# Substitutions in a minibinder against a Chloroflexota acyl-CoA thioesterase

Target, an acyl-CoA thioesterase from Chloroflexota (possibly one domain of it): MDIHTYPFSIPVEVVFRDVDAFTHVNNAVYFTYFETARIKFITHALGVERANEIPLILAEAACTYKTPAYMGELLLVGMRVSHVGTKSFHMEYEVTSRTDGRMIALGRTVQVMFDYDTGQTIPIPDDLRATLHKYR

Starting minibinder: SEPGENEFEIAYTRIVNRYDYPSQAAYVAAAQDEILRQLAREHPRLAARVGEIQKRIEVKIAIPLGSNGDAEVRMRFFFPKEWRQ

Predicted starting complex, target first:
Amino acid sequence: MDIHTYPFSIPVEVVFRDVDAFTHVNNAVYFTYFETARIKFITHALGVERANEIPLILAEAACTYKTPAYMGELLLVGMRVSHVGTKSFHMEYEVTSRTDGRMIALGRTVQVMFDYDTGQTIPIPDDLRATLHKYR
Amino acid sequence: SEPGENEFEIAYTRIVNRYDYPSQAAYVAAAQDEILRQLAREHPRLAARVGEIQKRIEVKIAIPLGSNGDAEVRMRFFFPKEWRQ
């Protein structure tokens, strides 16, 4: 699990609201970590103004849990683009501990370009498409 | 994913309206709570031991395009066969 397996990554600190009564991260919260990584990737790649113009709907998300994460733990969320379609793209995520390198969770999401005003799917714009291919 | 040679699967699905919740984590957690309550009603001994199989739990979310806020949350639990009673 090297940092070079995923071309984009962000740090995440586990905070109090992330954990359940038993002090480990609630399974549902990992989907928020994936969302944060995705948003930061698009912002990093295209800048904040352009990133705010990209209309996406999350069509699918999945998480496989390996080991728990605990309050105060520092995590690394790695991300790569695993598929680029005409109107959709897939991302894969790896959550590891920055403290001991422990594999915590694996994730997968499917994003679809979606015009909320018309209710229609639309093609991936050329600038986003080019960026997605760079991060495969 | 399929059960291993010495595992069996129990799975549940809940549909929630994502617009009733402030976040994805919130509606997933609510769906998980409902699913865990169903597991406890139908399989109380297994439910008591869910923490022992954490790495054999899968959570998947699907949002049907054109739905009116529906999010489908599915949990799959892979238990050891020797726990089947």
């Amino acid at each position: 699990m090297d940092i070079h397996t995923y071309p984009f990554s962000i740090p995440v600190e586990v905070v109090f609201r992330d954990v359940d009564a038993f002090t480990h991260v609630n399974n549902a919260v990992y989907f928020t970590y994936f969302e944060t990584a995705r948003i930061k990737f698009i912002t990093h790649a295209l800048g904040v103004e352009r990133a705010n113009e990209i209309p996406l709907i999350l069509a699918e998300a999945a998480c496989t849990y390996k080991t728990p994460a605990y309050m105060g733990e520092l995590l690394l969320v790695g991300m790569r683009v695993s598929h680029v379609g005409t109107k959709s793209f897939h991302m894969e995520y790896e959550v590891t501990s920055r403290t001991d390198g422990r594999m915590i969770a694996l994730g997968r999401t499917v994003q679809v370009m979606f015009d909320y005003d018309t209710g229609q799917t639309i093609p991936i714009p050329d600038d986003l498409r080019a960026t997605l291919h760079k991060y495969r | 994913s399929e059960p291993g040679e010495n595992e069996f699967e129990i799975a549940y699905t809940r549909i929630v309206n994502r617009y009733d919740y402030p976040s994805q984590a919130a509606y997933v957690a609510a769906a998980q709570d409902e699913i865990l309550r169903q597991l406890a009603r139908e399989h109380p001994r297994l439910a008591a031991r869910v923490g022992e199989i954490q790495k054999r739990i899968e959570v998947k979310i699907a949002i049907p395009l054109g739905s009116n806020g529906d999010a489908e949350v599915r949990m799959r639990f892979f238990f050891p066969k020797e726990w089947r009673q």

Every structure and outcome here was predicted by computation, and none was measured.

## P3→A + Q38→E

Neither the binder's P3, in a loop, nor its Q38, in the first helix, had a steady contact with the target. P3→A + Q38→E seemed to leave predicted affinity intact. The new residues made no lasting contacts either, which probably explains why so little changed.

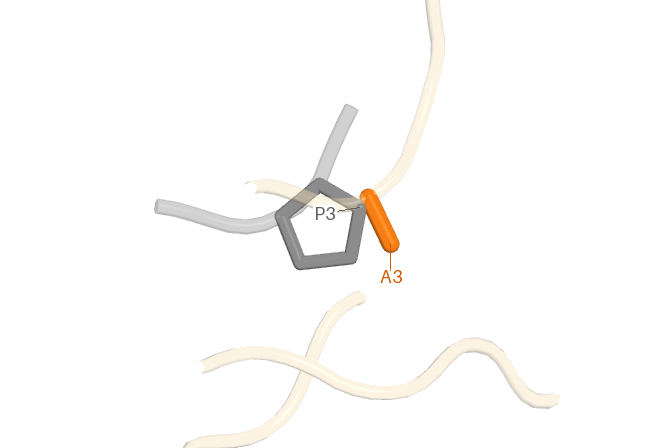
P3→A, with the old side chain gray and the new one orange; target residues, blue in these close-ups, are too distant to appear. In every panel, a dashed line is a polar contact in that particular model; the text counts only contacts that most of the models share.

## V28→R + A29→K

In the binder's first helix, V28 packed on target A28 and F31, while A29 grazed target N26 and A28. The model indicated that V28→R + A29→K greatly weakened the interface. It found no reliable binding pose. Long, charged side chains probably suited this largely nonpolar patch poorly, though either substitution could have been responsible.

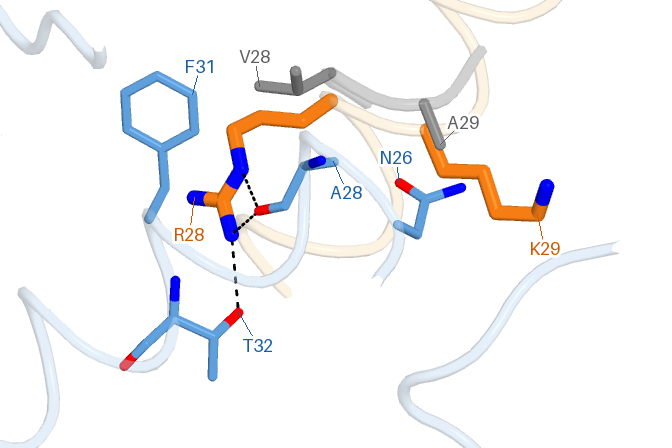
V28→R + A29→K beside target N26, A28, F31 and T32.

## V59→Y + L65→E

V59, in the binder's second strand, packed on target F31 and Y65 and formed a backbone hydrogen bond with target C63. The binder's loop residue L65 rested on target I57. This design brought a predicted loss of affinity, and its placement became uncertain. Tyrosine may have crowded the two aromatic rings, or glutamate may have spoiled a hydrophobic contact.

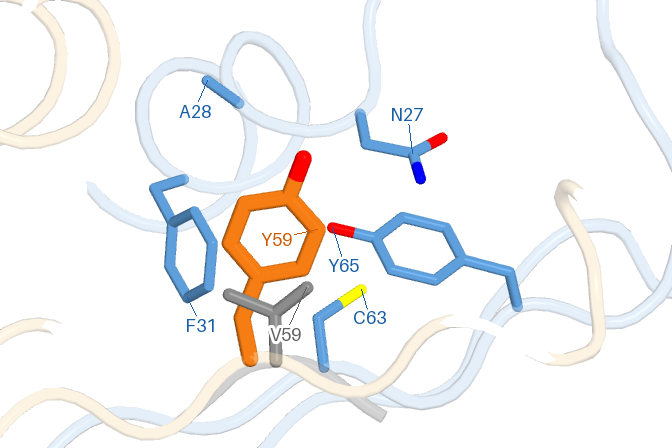
V59→Y among target N27, A28, F31, C63 and Y65.

## Q38→E + D70→E

Like Q38, the binder's D70, in the third strand, had no regular partner on the target. For this design, predicted affinity stayed level with the starting design, still the best so far. Neither glutamate engaged the target, so the added charge and length apparently mattered little.

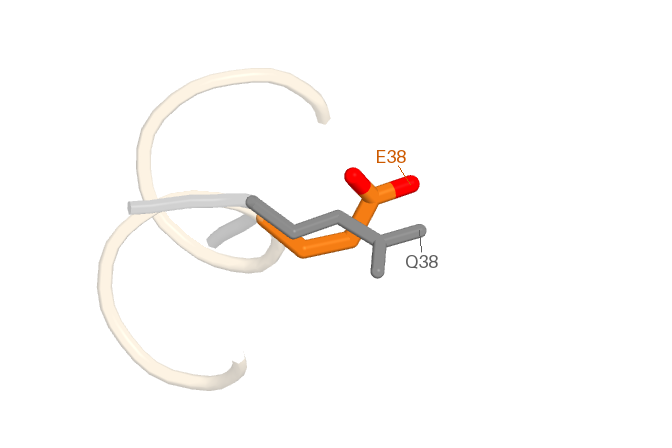
Q38→E, with no target residue near enough to draw.

## K60→M + I63→R

On the binder's second strand, K60 packed on target E60 and A62 and formed a salt bridge with that glutamate, though it also lay near the like-charged target R108. Binder I63 packed on target A59 and shared a backbone hydrogen bond with it. K60→M + I63→R appeared to diminish predicted affinity, leaving no dependable pose. Methionine could not form the salt bridge, and arginine put charge at a nonpolar contact, but their effects could not be separated.

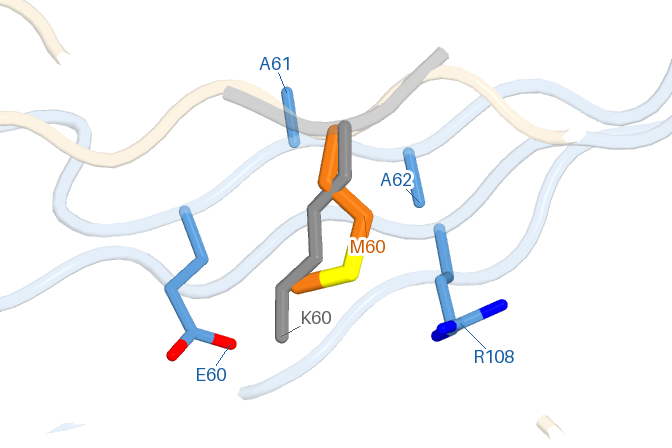
K60→M near target E60, A61, A62 and R108.

## V28→F + Q54→T

Binder V28 lay against target A28 and F31, and the binder's loop residue Q54 hydrogen-bonded to target N27. According to the model, V28→F + Q54→T left the interface about as strong as before. F28 packed on target F31 but no longer on A28, T54 only brushed target Y65 and P68, and binder Q24 lost its packing on F31. Position 28 thus seemed to tolerate a larger hydrophobic group, and the bond to N27 looked dispensable.

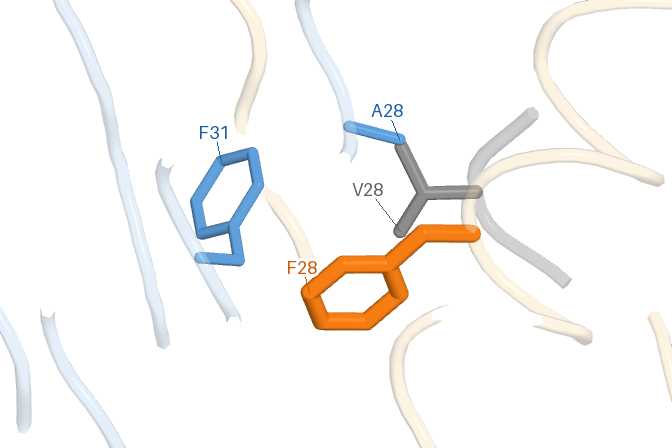
V28→F next to target A28 and F31.

## K55→R

The binder's loop residue K55 packed on target K66. The K55→R design was predicted to match the best design so far in affinity. Arginine kept the same contact, as might be expected of another long, positive side chain.

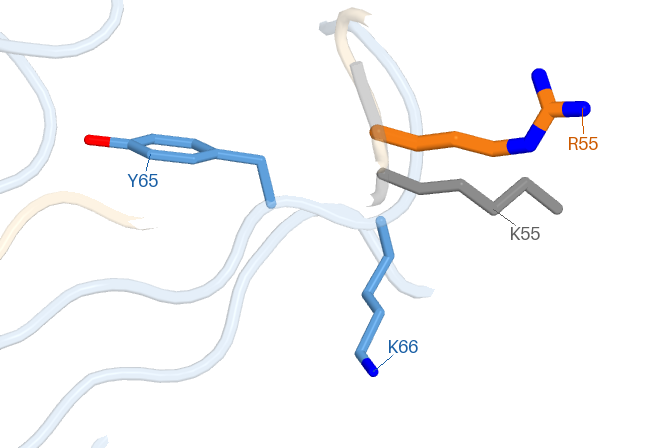
K55→R beside target Y65 and K66.

## R18→M + E58→K

The binder's R18, in a loop, made only glancing contact with target I57, as did its second-strand E58 with target C63. With these substitutions, predicted affinity fell, and the model could not place the binder with confidence. Such faint contacts do not explain the loss.

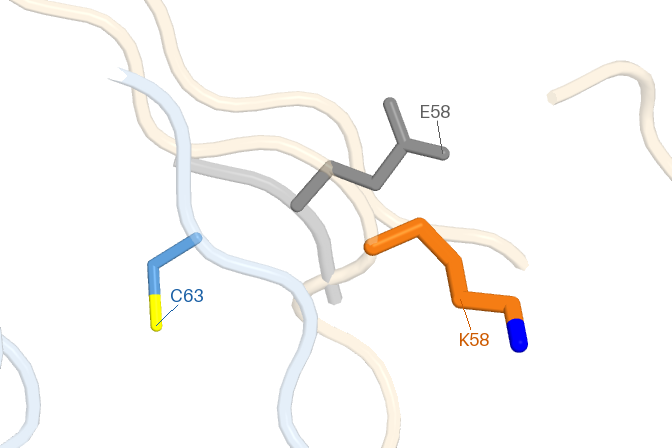
E58→K near target C63, with the variant overlaid on the earlier design's pose.

## K60→E + L65→I

Binder K60 held the salt bridge to target E60, and binder L65 leaned on target I57. K60→E + L65→I seemed to preserve predicted affinity. The new glutamate packed only on target A62, while I65 shifted to target V112, F114 and T121. Binder E58 gained packing on target T64, and binder Q54 lost its bond to N27.

The salt bridge was apparently not essential, perhaps because removing lysine also relieved repulsion from target R108, or because the new packing compensated. In hindsight, this made I63→R the likelier cause of the loss with K60→M + I63→R.

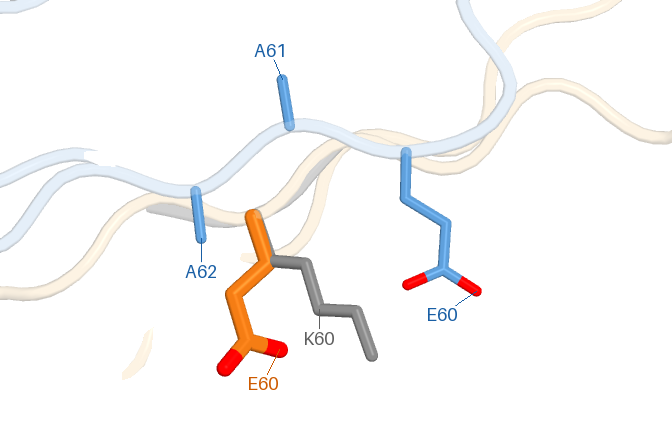
K60→E facing target E60, A61 and A62.

## A25→R + I63→A

A25, in the binder's first helix, packed on target A28, and binder I63 lay against target A59. The model suggested that A25→R + I63→A weakened the interface. No convincing pose emerged. Arginine may have fitted poorly against the target's helix, or alanine may have given up useful hydrophobic surface on the strand.

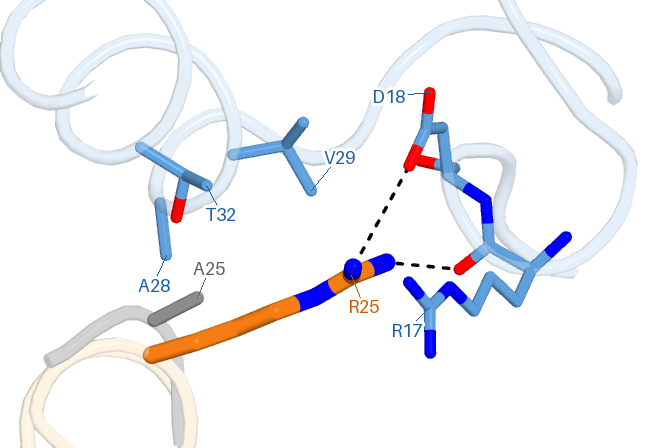
A25→R near target R17, D18, A28, V29 and T32.

## I61→E

I61, in the binder's second strand, packed on target F31 and A61 and formed a backbone hydrogen bond with A61. This design showed a predicted affinity loss and had no well-defined pose. As the only substitution, I61→E accounted for the result. Burying a carboxylate against phenylalanine and alanine would likely cost it hydration without supplying a polar partner.

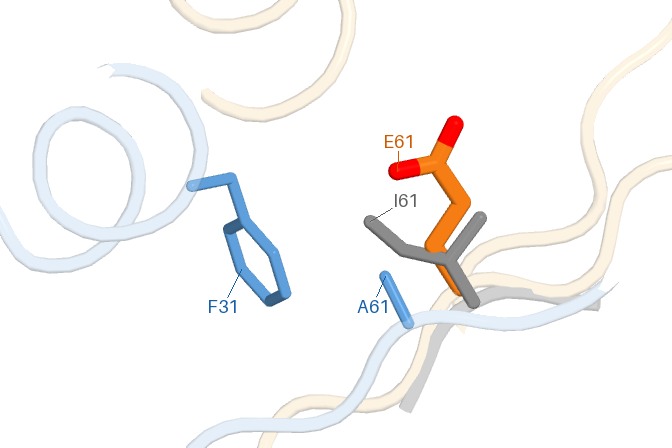
I61→E beside target F31 and A61.

## V28→I + K55→P

Binder V28 sat on target A28 and F31, and binder K55 on target K66. For this design, predicted affinity rose sharply, and it replaced the starting sequence as the best design so far.

I28 kept both of valine's partners, whereas P55 had no steady target contact. Binder Q24 lost its packing on F31, and binder Q54 its bond to N27. The contacts alone do not explain so large a gain. Isoleucine's extra carbon may have filled the patch better, while proline may have stiffened the loop and removed a positive charge from beside K66. Both substitutions were carried forward.

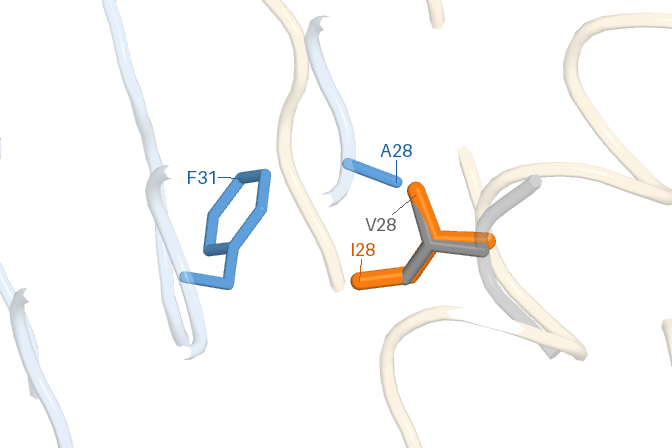
V28→I against target A28 and F31.

## Q32→I

Q32, one helical turn beyond the binder's I28, only skimmed target N26, N27 and A28. Q32→I appeared to enhance predicted affinity and was kept in the new best design so far. I32 packed on target N27 and A28. Elsewhere, binder Q24 gained a hydrogen bond to the backbone of target F31, and binder I63 packed on target L58. Replacing a flexible polar side chain with a branched hydrophobic one probably extended the helix's contact surface.

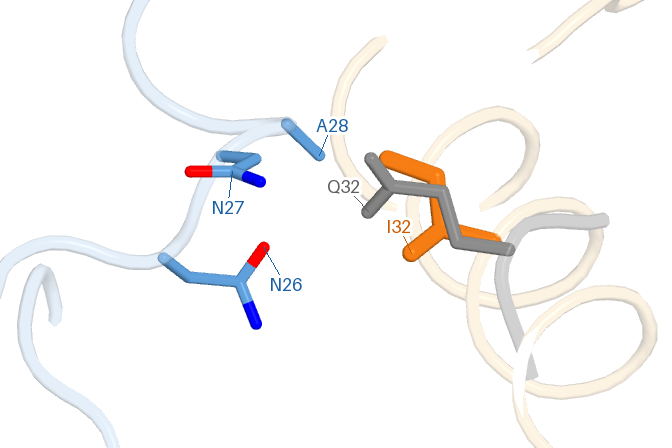
Q32→I next to target N26, N27 and A28.

## A25→L + V59→A

By now, binder A25 only lightly touched target A28 and T32. Binder V59 still packed on target F31 and Y65, with its backbone bonded to C63. The model indicated that A25→L + V59→A strengthened the interface, making this the best design so far.

L25 packed on target A28, V29 and T32, and binder A59 retained all of valine's contacts, although binder Q24 lost its hydrogen bond. Leucine's longer nonpolar reach was a plausible source of the gain, but both substitutions were made, and kept, together.

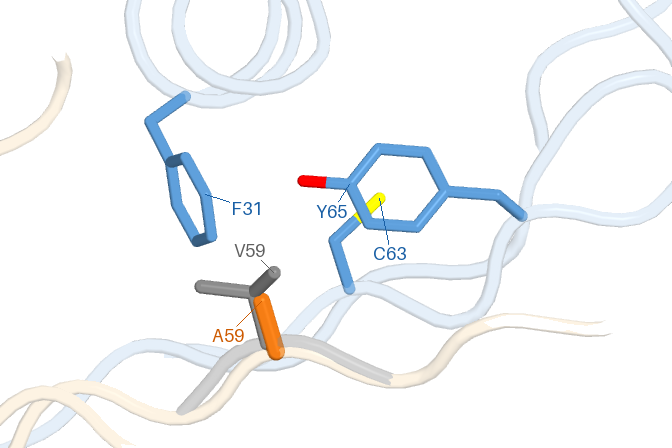
V59→A among target F31, C63 and Y65.

## Q54→F + A59→V

Binder Q54 now sat loosely by target H24, Y65, T67 and P68, while binder A59 packed on target F31 and Y65. This design was predicted to bind about as well as the best design so far and was not kept. F54 packed along target Y65, K66, T67 and P68, and V59 made the same contacts as alanine. Unless the two effects cancelled, position 59 accepted either small side chain, and the broader loop contact added little.

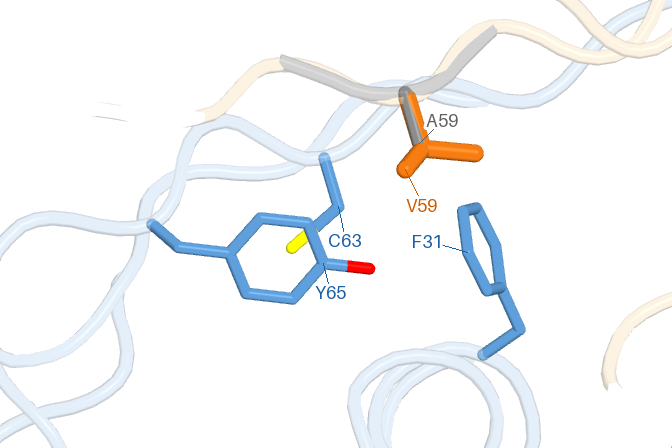
A59→V beside target F31, C63 and Y65.

## L25→A + Q54→F

Binder L25 packed on target A28, V29 and T32, and binder Q54 remained at the fringe of the interface. With these substitutions, predicted affinity dropped below that of the best design so far. A25 merely grazed target T32, while F54 again packed along target Y65 to P68 and binder M75 gained a contact with target N27. Since F54 had been tolerated in the preceding design, albeit alongside V59, losing leucine's packing was the likelier cause.

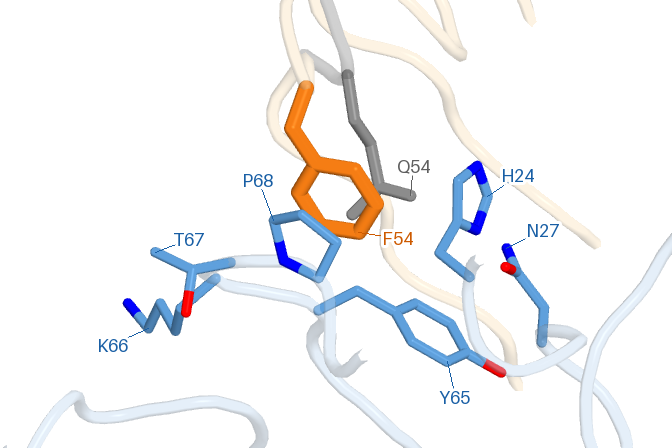
Q54→F near target H24, N27, Y65, K66, T67 and P68.

## The final design

The best design overall carried A25→L + V28→I + Q32→I + K55→P + V59→A. It had a confidently modelled interface and was predicted to bind far better than the starting design.

Final sequence: SEPGENEFEIAYTRIVNRYDYPSQLAYIAAAIDEILRQLAREHPRLAARVGEIQPRIEAKIAIPLGSNGDAEVRMRFFFPKEWRQ

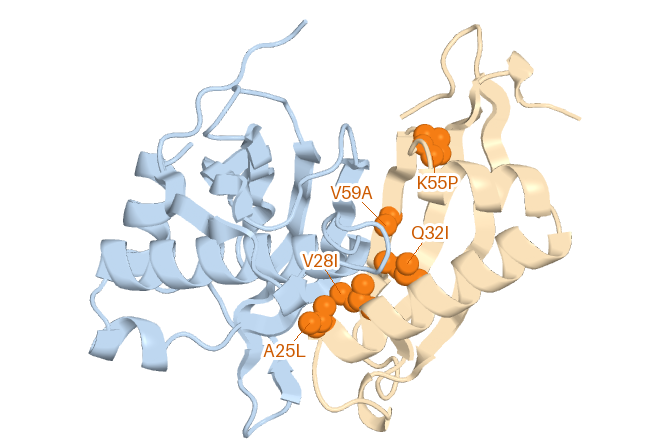
The final complex, with the target pale blue, the binder pale orange and the side chains that differ from the start as orange spheres.

## What the predictions favor for this target

The predictions favored aliphatic side chains along one face of the binder's first helix. L25, I28 and I32 together covered target N27, A28, V29, F31 and T32, with Q32→I the only gain traced to a single substitution.

They also favored an edge-on strand pairing, in which binder I57, A59, I61 and I63 formed backbone hydrogen bonds with target Y65, C63, A61 and A59, respectively. Binder position 59 suited alanine or valine, and position 61 a hydrophobic side chain against target F31. The better designs kept positions 63 and 65 hydrophobic and had proline at 55. Binder positions 54 and 60 were more forgiving.

The clearest thing to avoid was charge at the nonpolar contacts, shown directly for binder position 61 and suggested by paired substitutions at 25, 28, 29, 63 and 65. Tyrosine at 59 and R18→M + E58→K also appeared in designs predicted to bind less well.